# Reading a minibinder interface on a bacterial ABM domain

A phenylalanine lies on a helical stretch of this target, with another aromatic ring, a valine and lysines for neighbors. The site, on a bacterial ABM domain-containing protein, also takes in nearby strands. Our binder is a helical miniprotein of 87 residues.

Target sequence: MVVLVAHAHIKPESLPAYLELATAMLAPSQAEEPCITYEFFQHPTDPNHIVFVEEWTTRAGLQDHFEMPHFKEFVKATAALVESSNIRIYEVAGHEDL

Starting binder: GPVFSPTALANAAQMIALILLRPVFERSLAEGRRQGKSGKAPLPREELREFARAGLERLKDDFAEFGDYLPELTELIADEFQAYVSN

Folding the sequences together gives this model.
């Protein structure tokens, strides 16, 4: 299993457009077979700070997501809306729900 | 066509390099090791540029809107690969 955490800092004027595009990613990404979790959240005191939290069954499954047309369209559509971003992928040995 | 700021091109380059092209780049590093040229040493800039160029050519239809920016995008992607192998 892999966990992906992506931070994006959005241009203030672009936030509504970005949120619309990010919301449109939810259904097609969650429909992908290797997808366990696909969510994003807005920082409570910085509305231009968006965080994606994703869980995928395998690193190969995550790579399949990156090859999807909806992901490539998202990259293209948001390139002009973002000030900066960073992505971290965690390869995890296991997890437990409390 | 569309006008892309330097920031927009840098953001696109980061995503293309590290998300879309990373597996191809890593396979090319493995093939380079069979030739005995680059064990742990930094890759020459021209090799990084060639990885970027080849990868972007595969994705050209997906990112056709970048048009005349494709050469600049190639250099920015090579910058991302250089930073990746240096860290």
């Amino acid at each position: 299993m892999v966990v992906l955490v992506a931070h994006a800092h959005i241009k203030p004027e672009s936030l509504p457009a970005y949120l619309e595009l990010a919301t449109a990613m939810l259904a097609p990404s969650q429909a992908e077979e290797p997808c366990i979790t696909y969510e994003f959240f807005q920082h409570p005191t910085d509305p231009n700070h968006i965080v994606f939290v994703e869980e995928w069954t395998t690193r190969a499954g995550l790579q399949d997501h990156f090859e999807m047309p909806h992901f490539k369209e998202f990259v293209k559509a948001t390139a002009a809306l973002v000030e900066s971003s960073n992505i971290r992928i965690y390869e995890v040995a296991g997890h437990e729900d409390l | 066509g569309p006008v892309f700021s330097p920031t927009a091109l840098a953001n696109a380059a980061q995503m293309i390099a590290l998300i879309l092209l990373r597996p191809v780049f890593e396979r090319s590093l493995a093939e380079g090791r069979r030739q005995g040229k680059s064990g742990k040493a930094p890759l020459p800039r021209e090799e990084l540029r060639e990885f970027a160029r080849a990868g972007l050519e595969r994705l050209k239809d997906d990112f056709a809107e970048f048009g005349d920016y494709l050469p600049e995008l190639t250099e920015l992607i090579a910058d991302e690969f250089q930073a990746y192998v240096s860290n």

Every structure and binding effect here is computed rather than measured.

At the outset, binder helix 1 runs across the site, with Met15, Ile19 and Leu20 against the target's hydrophobic side chains. Binder Asp62, Phe63 and Glu65 meet the region around target Lys72 and Lys76. All mutations are in the binder, and each variant is built on and compared with the current lead, initially the starting design.

## 1. A8F

A8F compromises predicted affinity. Ala8, in helix 1, rests against target Ala80, but with phenylalanine there the binder cannot be placed reliably, so no new contacts are available to explain the loss.

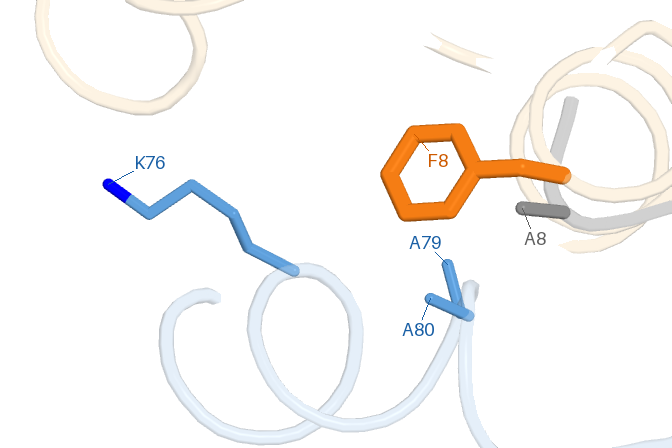
A8F near target Lys76, Ala79 and Ala80, with the old side chain gray, the new one orange and target residues blue. These views use one predicted model apiece and draw its polar contacts as dashes; a bond that most other predictions lack is treated as absent in the text.

## 2. L59F and D62N

The complex bearing L59F and D62N is likely much looser, and its geometry is uncertain. In helix 2, Leu59 grazes target Lys72 while Asp62 forms a salt bridge with it. Removing that charge is a plausible cause, but the added ring could also contribute.

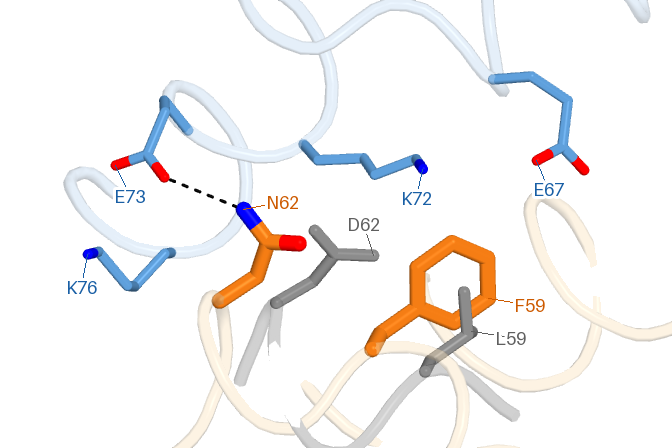
L59F and D62N near target Glu67, Lys72, Glu73 and Lys76.

## 3. L20F and Q82E

The effect of L20F with Q82E on predicted binding is favorable. Leu20 in helix 1 packs against target Phe66 and Phe71, whereas Phe20 lies against Phe71 and Lys72. Position 82, in helix 3, makes no lasting contact either way. We cannot divide the credit, and both mutations enter the current lead.

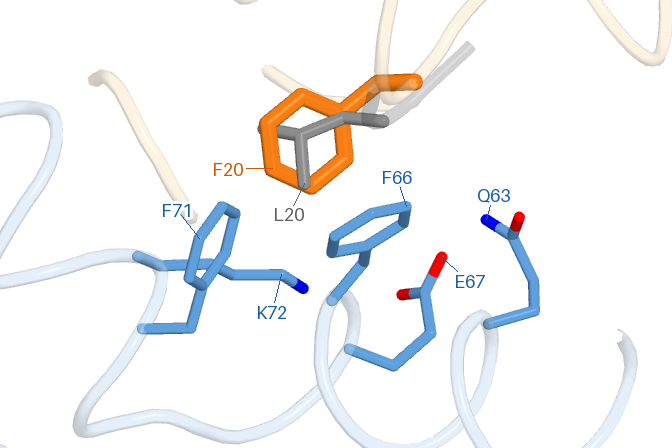
L20F among target Gln63, Phe66, Glu67, Phe71 and Lys72.

## 4. N11K

The N11K variant is predicted to bind far more weakly. Asn11, in helix 1, hydrogen-bonds to the target backbone at Ala79 and Val82. A long, charged lysine probably cannot reproduce the geometry of that short amide, and no dependable binding mode emerges.

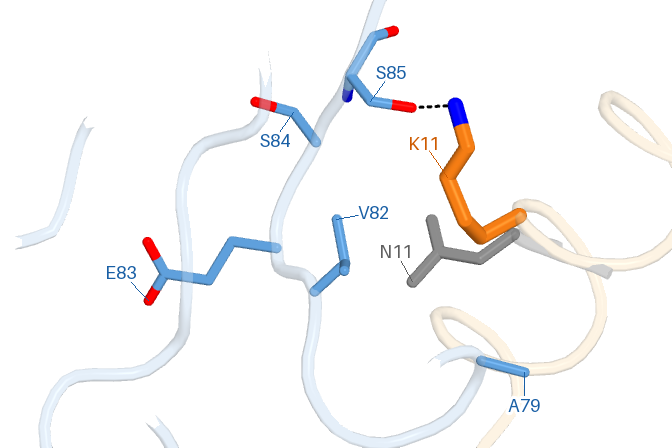
N11K beside target Ala79, Val82, Glu83, Ser84 and Ser85.

## 5. E65K

E65K lowers expected affinity. This loop position only brushes target Lys76, before and after. Exchanging a negative charge for a positive one near that lysine may introduce repulsion, which needs no close contact.

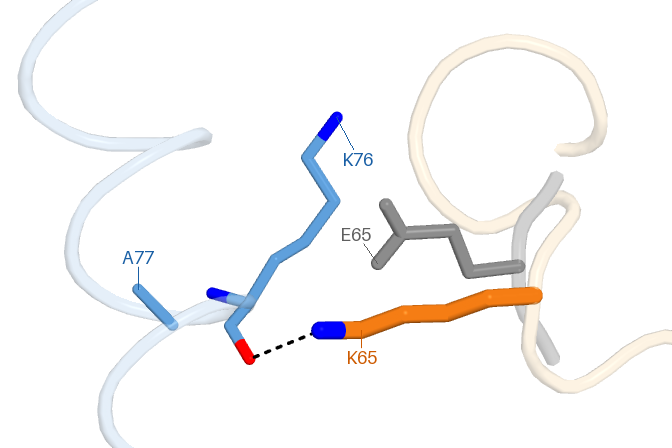
E65K near target Lys76 and Ala77.

## 6. I19M

With I19M, modelled binding is on par with the current lead. Both side chains pack against target Phe66, Phe71 and Ile87, so the patch seems to accept either hydrophobic shape. Added contacts, including a hydrogen bond from the Met19 backbone to target Gln63, bring no clear benefit. Ile19 stays.

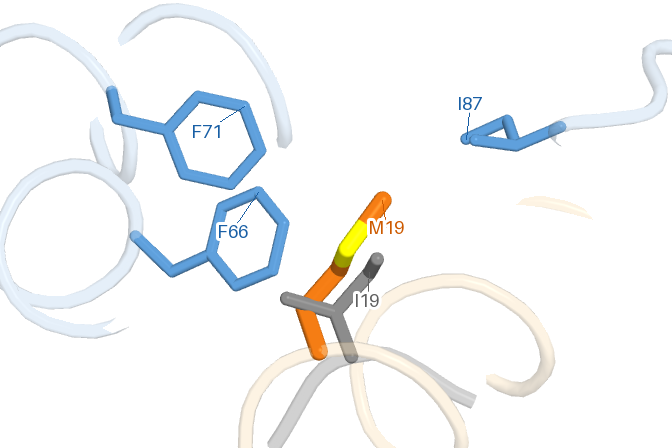
I19M against target Phe66, Phe71 and Ile87.

## 7. N11D and E65L

N11D with E65L sharply reduces predicted affinity and leaves the binder's position unresolved. Aspartate matches asparagine in size but lacks the amide donor, which could cost the bonds to the target's Ala79 and Val82 backbone. Leu65 also removes a charge near target Lys76, so neither mutation can be blamed alone.

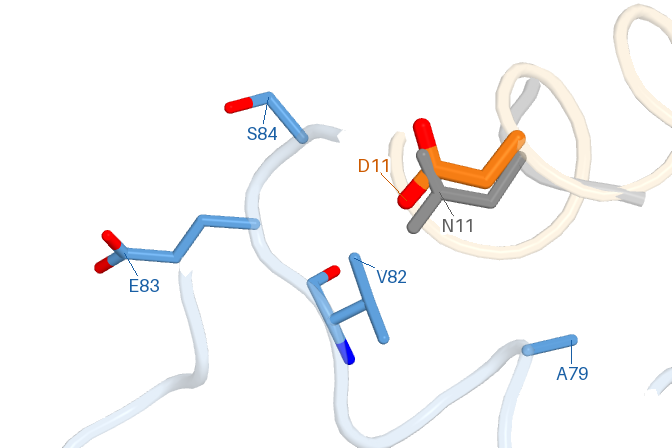
N11D near target Ala79, Val82, Glu83 and Ser84, with the variant laid onto the earlier design's pose.

## 8. F63W

The F63W complex is likely no different in strength. In the current lead, loop residue Phe63 lies against target Lys76, and tryptophan reaches Val75 as well. There appears to be room for a larger aromatic ring but little reward for it, and Phe63 is retained.

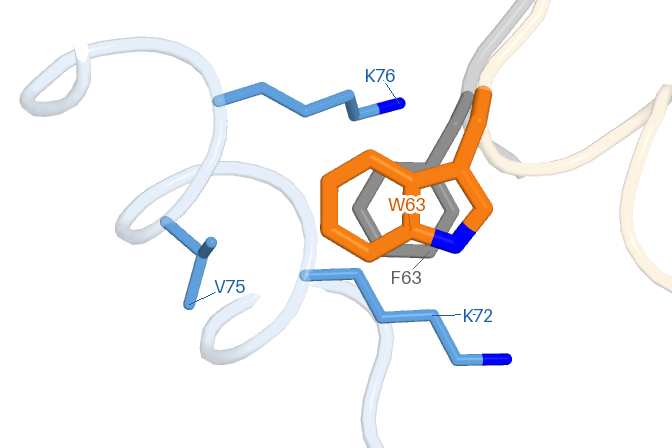
F63W beside target Lys72, Val75 and Lys76.

## 9. N11L

N11L is strongly detrimental to predicted binding, and no reliable complex is found. Leucine is close to asparagine in size but cannot hydrogen-bond through its side chain to the target backbone at Ala79 and Val82. Together with the lysine result, this suggests that the amide itself matters.

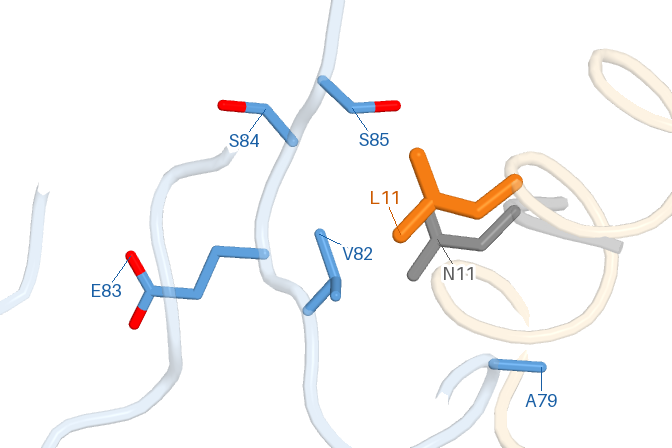
N11L beside target Ala79, Val82, Glu83, Ser84 and Ser85.

## 10. M15Y

The M15Y variant is expected to associate less readily. Met15, in helix 1, packs against target Val75 and Ile87, as does tyrosine. The contacts do not explain the loss, though a rigid ring with a polar tip may fit less comfortably than flexible methionine.

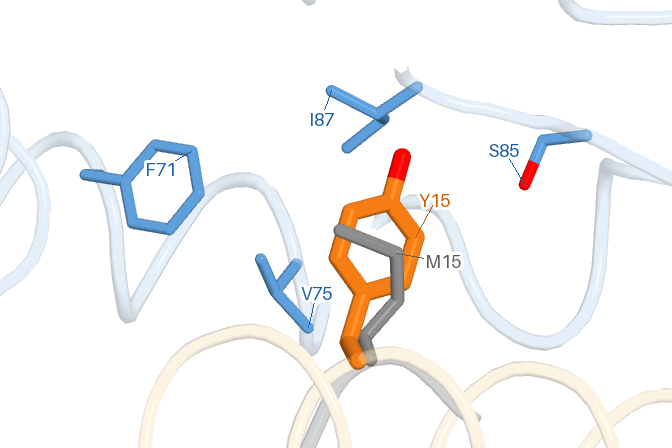
M15Y among target Phe71, Val75, Ser85 and Ile87.

## 11. D62E

D62E weakens modelled binding. Glutamate keeps the salt bridge to target Lys72 and the backbone hydrogen bond to target Lys76, but loses aspartate's packing against Lys72. Charge alone seems insufficient, and the shorter side chain may allow a snugger fit.

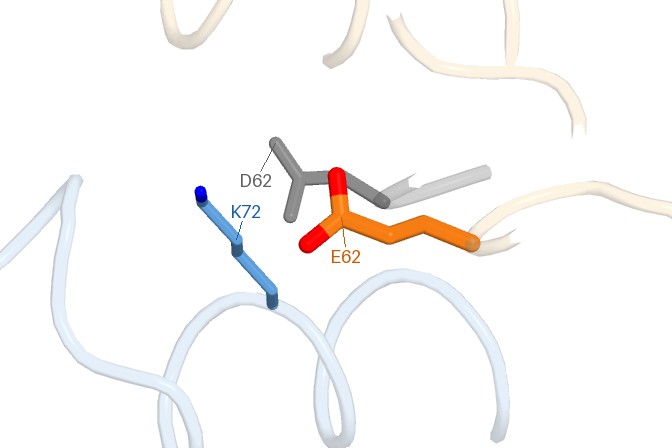
D62E next to target Lys72.

## 12. F25R

The complex bearing F25R is likely much tighter. Phe25, in helix 1, has no steady partner on the target. Arg25 forms a salt bridge with target Glu91 and packs against target Arg59, despite their like charges.

The binder also shifts. Its Gln14 gains hydrogen bonds to target Ser85, and its Asn11 packs against target Val82. Meanwhile, binder Met15, Ile19 and Phe20 lose contact with target Ile87, Phe66 and Phe71, respectively. The gain plausibly reflects both the new charge pair and this reseating. The variant becomes the current lead.

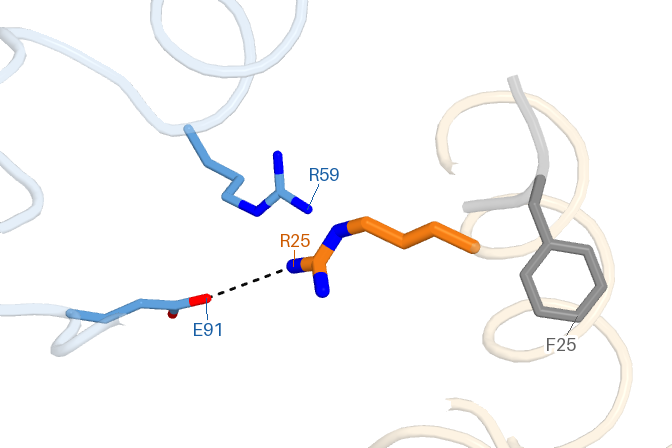
F25R with target Arg59 and Glu91, with the old binder laid onto the new pose.

## 13. L21I

The effect of L21I on computed binding is unfavorable. Either residue only skims target Arg59 and Gln63, but neighboring binder Arg22 loses its salt bridges to target Asp64 and Glu67. Branching near the helix backbone may disturb that arrangement, and contacts gained elsewhere apparently do not compensate.

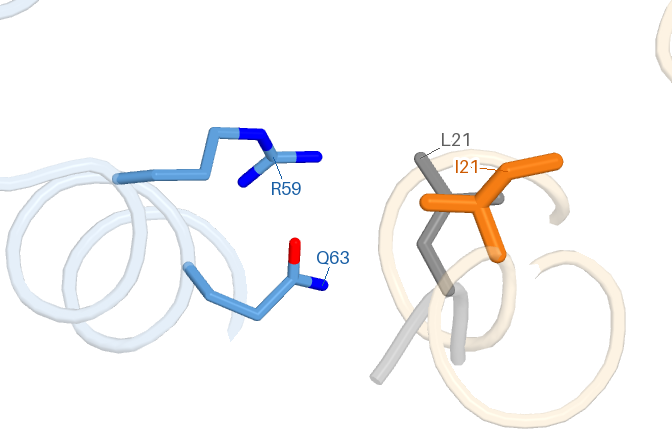
L21I near target Arg59 and Gln63.

## 14. M15Y and R22D

Combining M15Y and R22D gives weaker predicted binding. Tyr15 keeps methionine's contacts with target Phe71 and Val75 and adds Ile87. Asp22 still touches target Gln63 but forfeits the bridges to Asp64 and Glu67, bringing a negative charge near those acids. Since M15Y was unfavorable by itself in an earlier lead, the cost of R22D is uncertain.

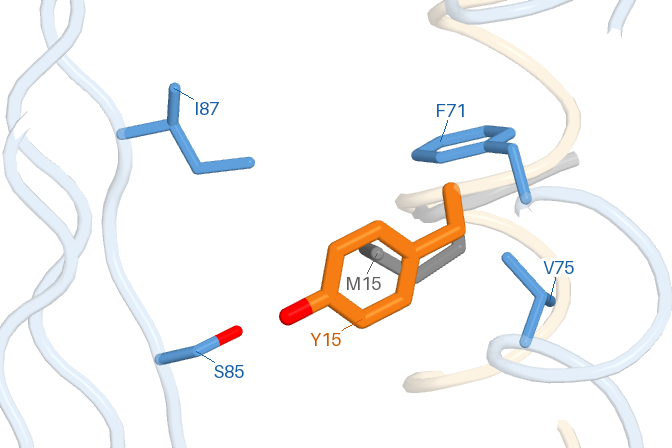
M15Y among target Phe71, Val75, Ser85 and Ile87.

## 15. F20L

F20L, which restores the starting residue, boosts predicted affinity. In the shifted binder, neither side chain has a steady target contact, and binder Leu59 stops packing against target Lys72, so the contacts do not explain the gain. A residue's value can evidently depend on the rest of the design. The current lead now carries Leu20, Arg25 and Glu82.

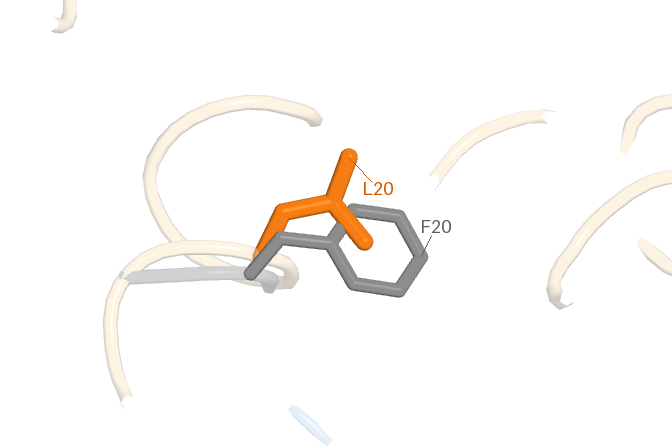
F20L, with no target residue close enough to be drawn.

## 16. D62N and F63D

The variant with D62N and F63D is modelled to bind more weakly. Asn62 loses aspartate's hold on target Lys72 and Lys76. Asp63 forms a salt bridge with Lys76 but gives up phenylalanine's packing across Lys72, Val75 and Lys76. The new bridge seems unable to repay the combined losses.

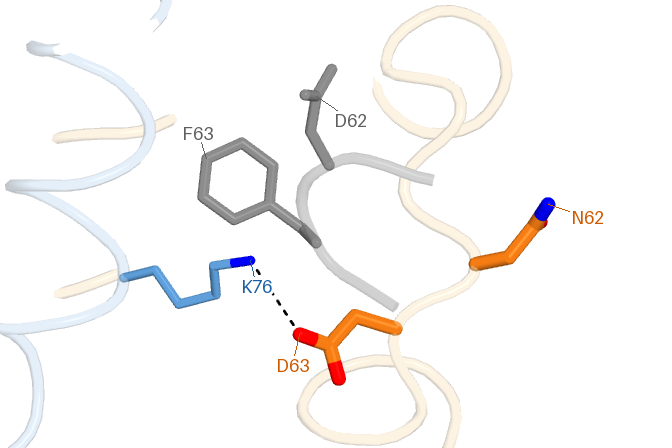
D62N and F63D near target Lys76, with the old binder laid onto the new pose.

## 17. L18V

L18V spares predicted affinity. At this helix 1 position, valine preserves both the packing against target Phe66 and the backbone hydrogen bond to target Gln63, which may explain the tolerance. Elsewhere, some hydrophobic contacts appear and some polar ones disappear. Leu18 stays.

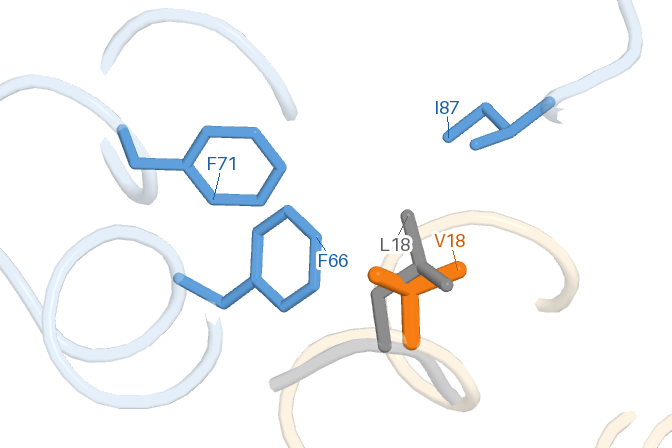
L18V near target Phe66, Phe71 and Ile87.

## 18. A8W

With A8W, expected binding is essentially unchanged. Tryptophan rests on target Ala80 just as alanine does. Bulk alone is therefore a poor explanation for the earlier A8F result, although the surrounding design has changed since then. Ala8 is kept.

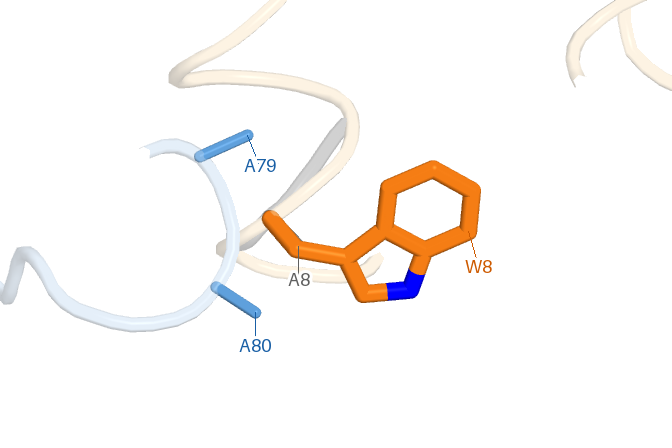
A8W beside target Ala79 and Ala80.

## 19. E65H

The effect of E65H on predicted binding is neutral. Histidine packs against target Lys76 as glutamate does, and binder Thr7 gains contact with target Glu83. Because histidine is mostly uncharged, avoiding a positive charge here may matter more than supplying a negative one. Glu65 remains.

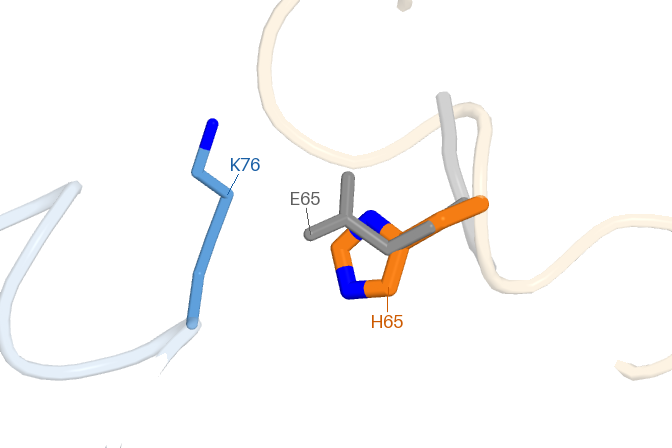
E65H beside target Lys76.

## What this target wants from a binder

The best design is variant 15, which differs from the start only by F25R and Q82E. It is predicted to bind far better than the start, with a confidently modelled interface.

Final binder: GPVFSPTALANAAQMIALILLRPVRERSLAEGRRQGKSGKAPLPREELREFARAGLERLKDDFAEFGDYLPELTELIADEFEAYVSN

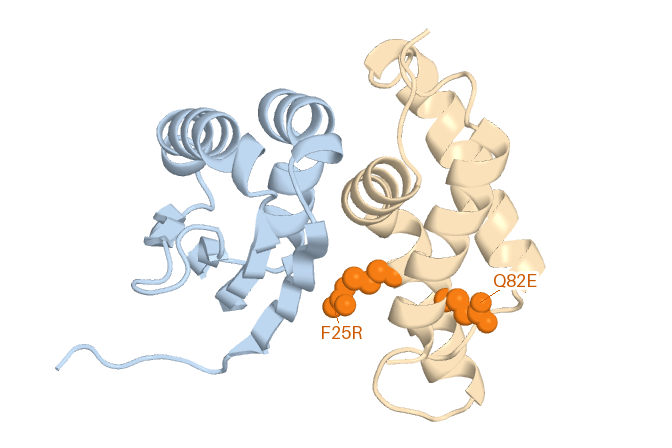
The final complex, with the target pale blue, the binder pale orange and side chains that differ from the start as orange spheres.

The predictions favor precisely placed polar groups along binder helix 1. These include an asparagine at 11 for the target backbone at Ala79 and Val82, and an arginine at 25 to reach target Glu91. Binder Gln14 bonds to target Ser85 and binder Arg22 pairs with target Asp64 and Glu67, though neither was tested alone.

Between them, aliphatic side chains at binder positions 15, 18 and 19 cover target Phe66, Phe71 and Val75, with some freedom of shape at 18 and 19. Target Lys72 and Lys76 appear to suit a short acid at binder position 62 and an aromatic ring at 63. Leucine is preferred at 20 in the final arrangement, while Glu82 has no demonstrated role of its own.

The predictions argue against replacing Asn11, lengthening Asp62, or placing tyrosine at 15, isoleucine at 21 or lysine at 65. Larger rings at 8 and 63 offer no expected gain.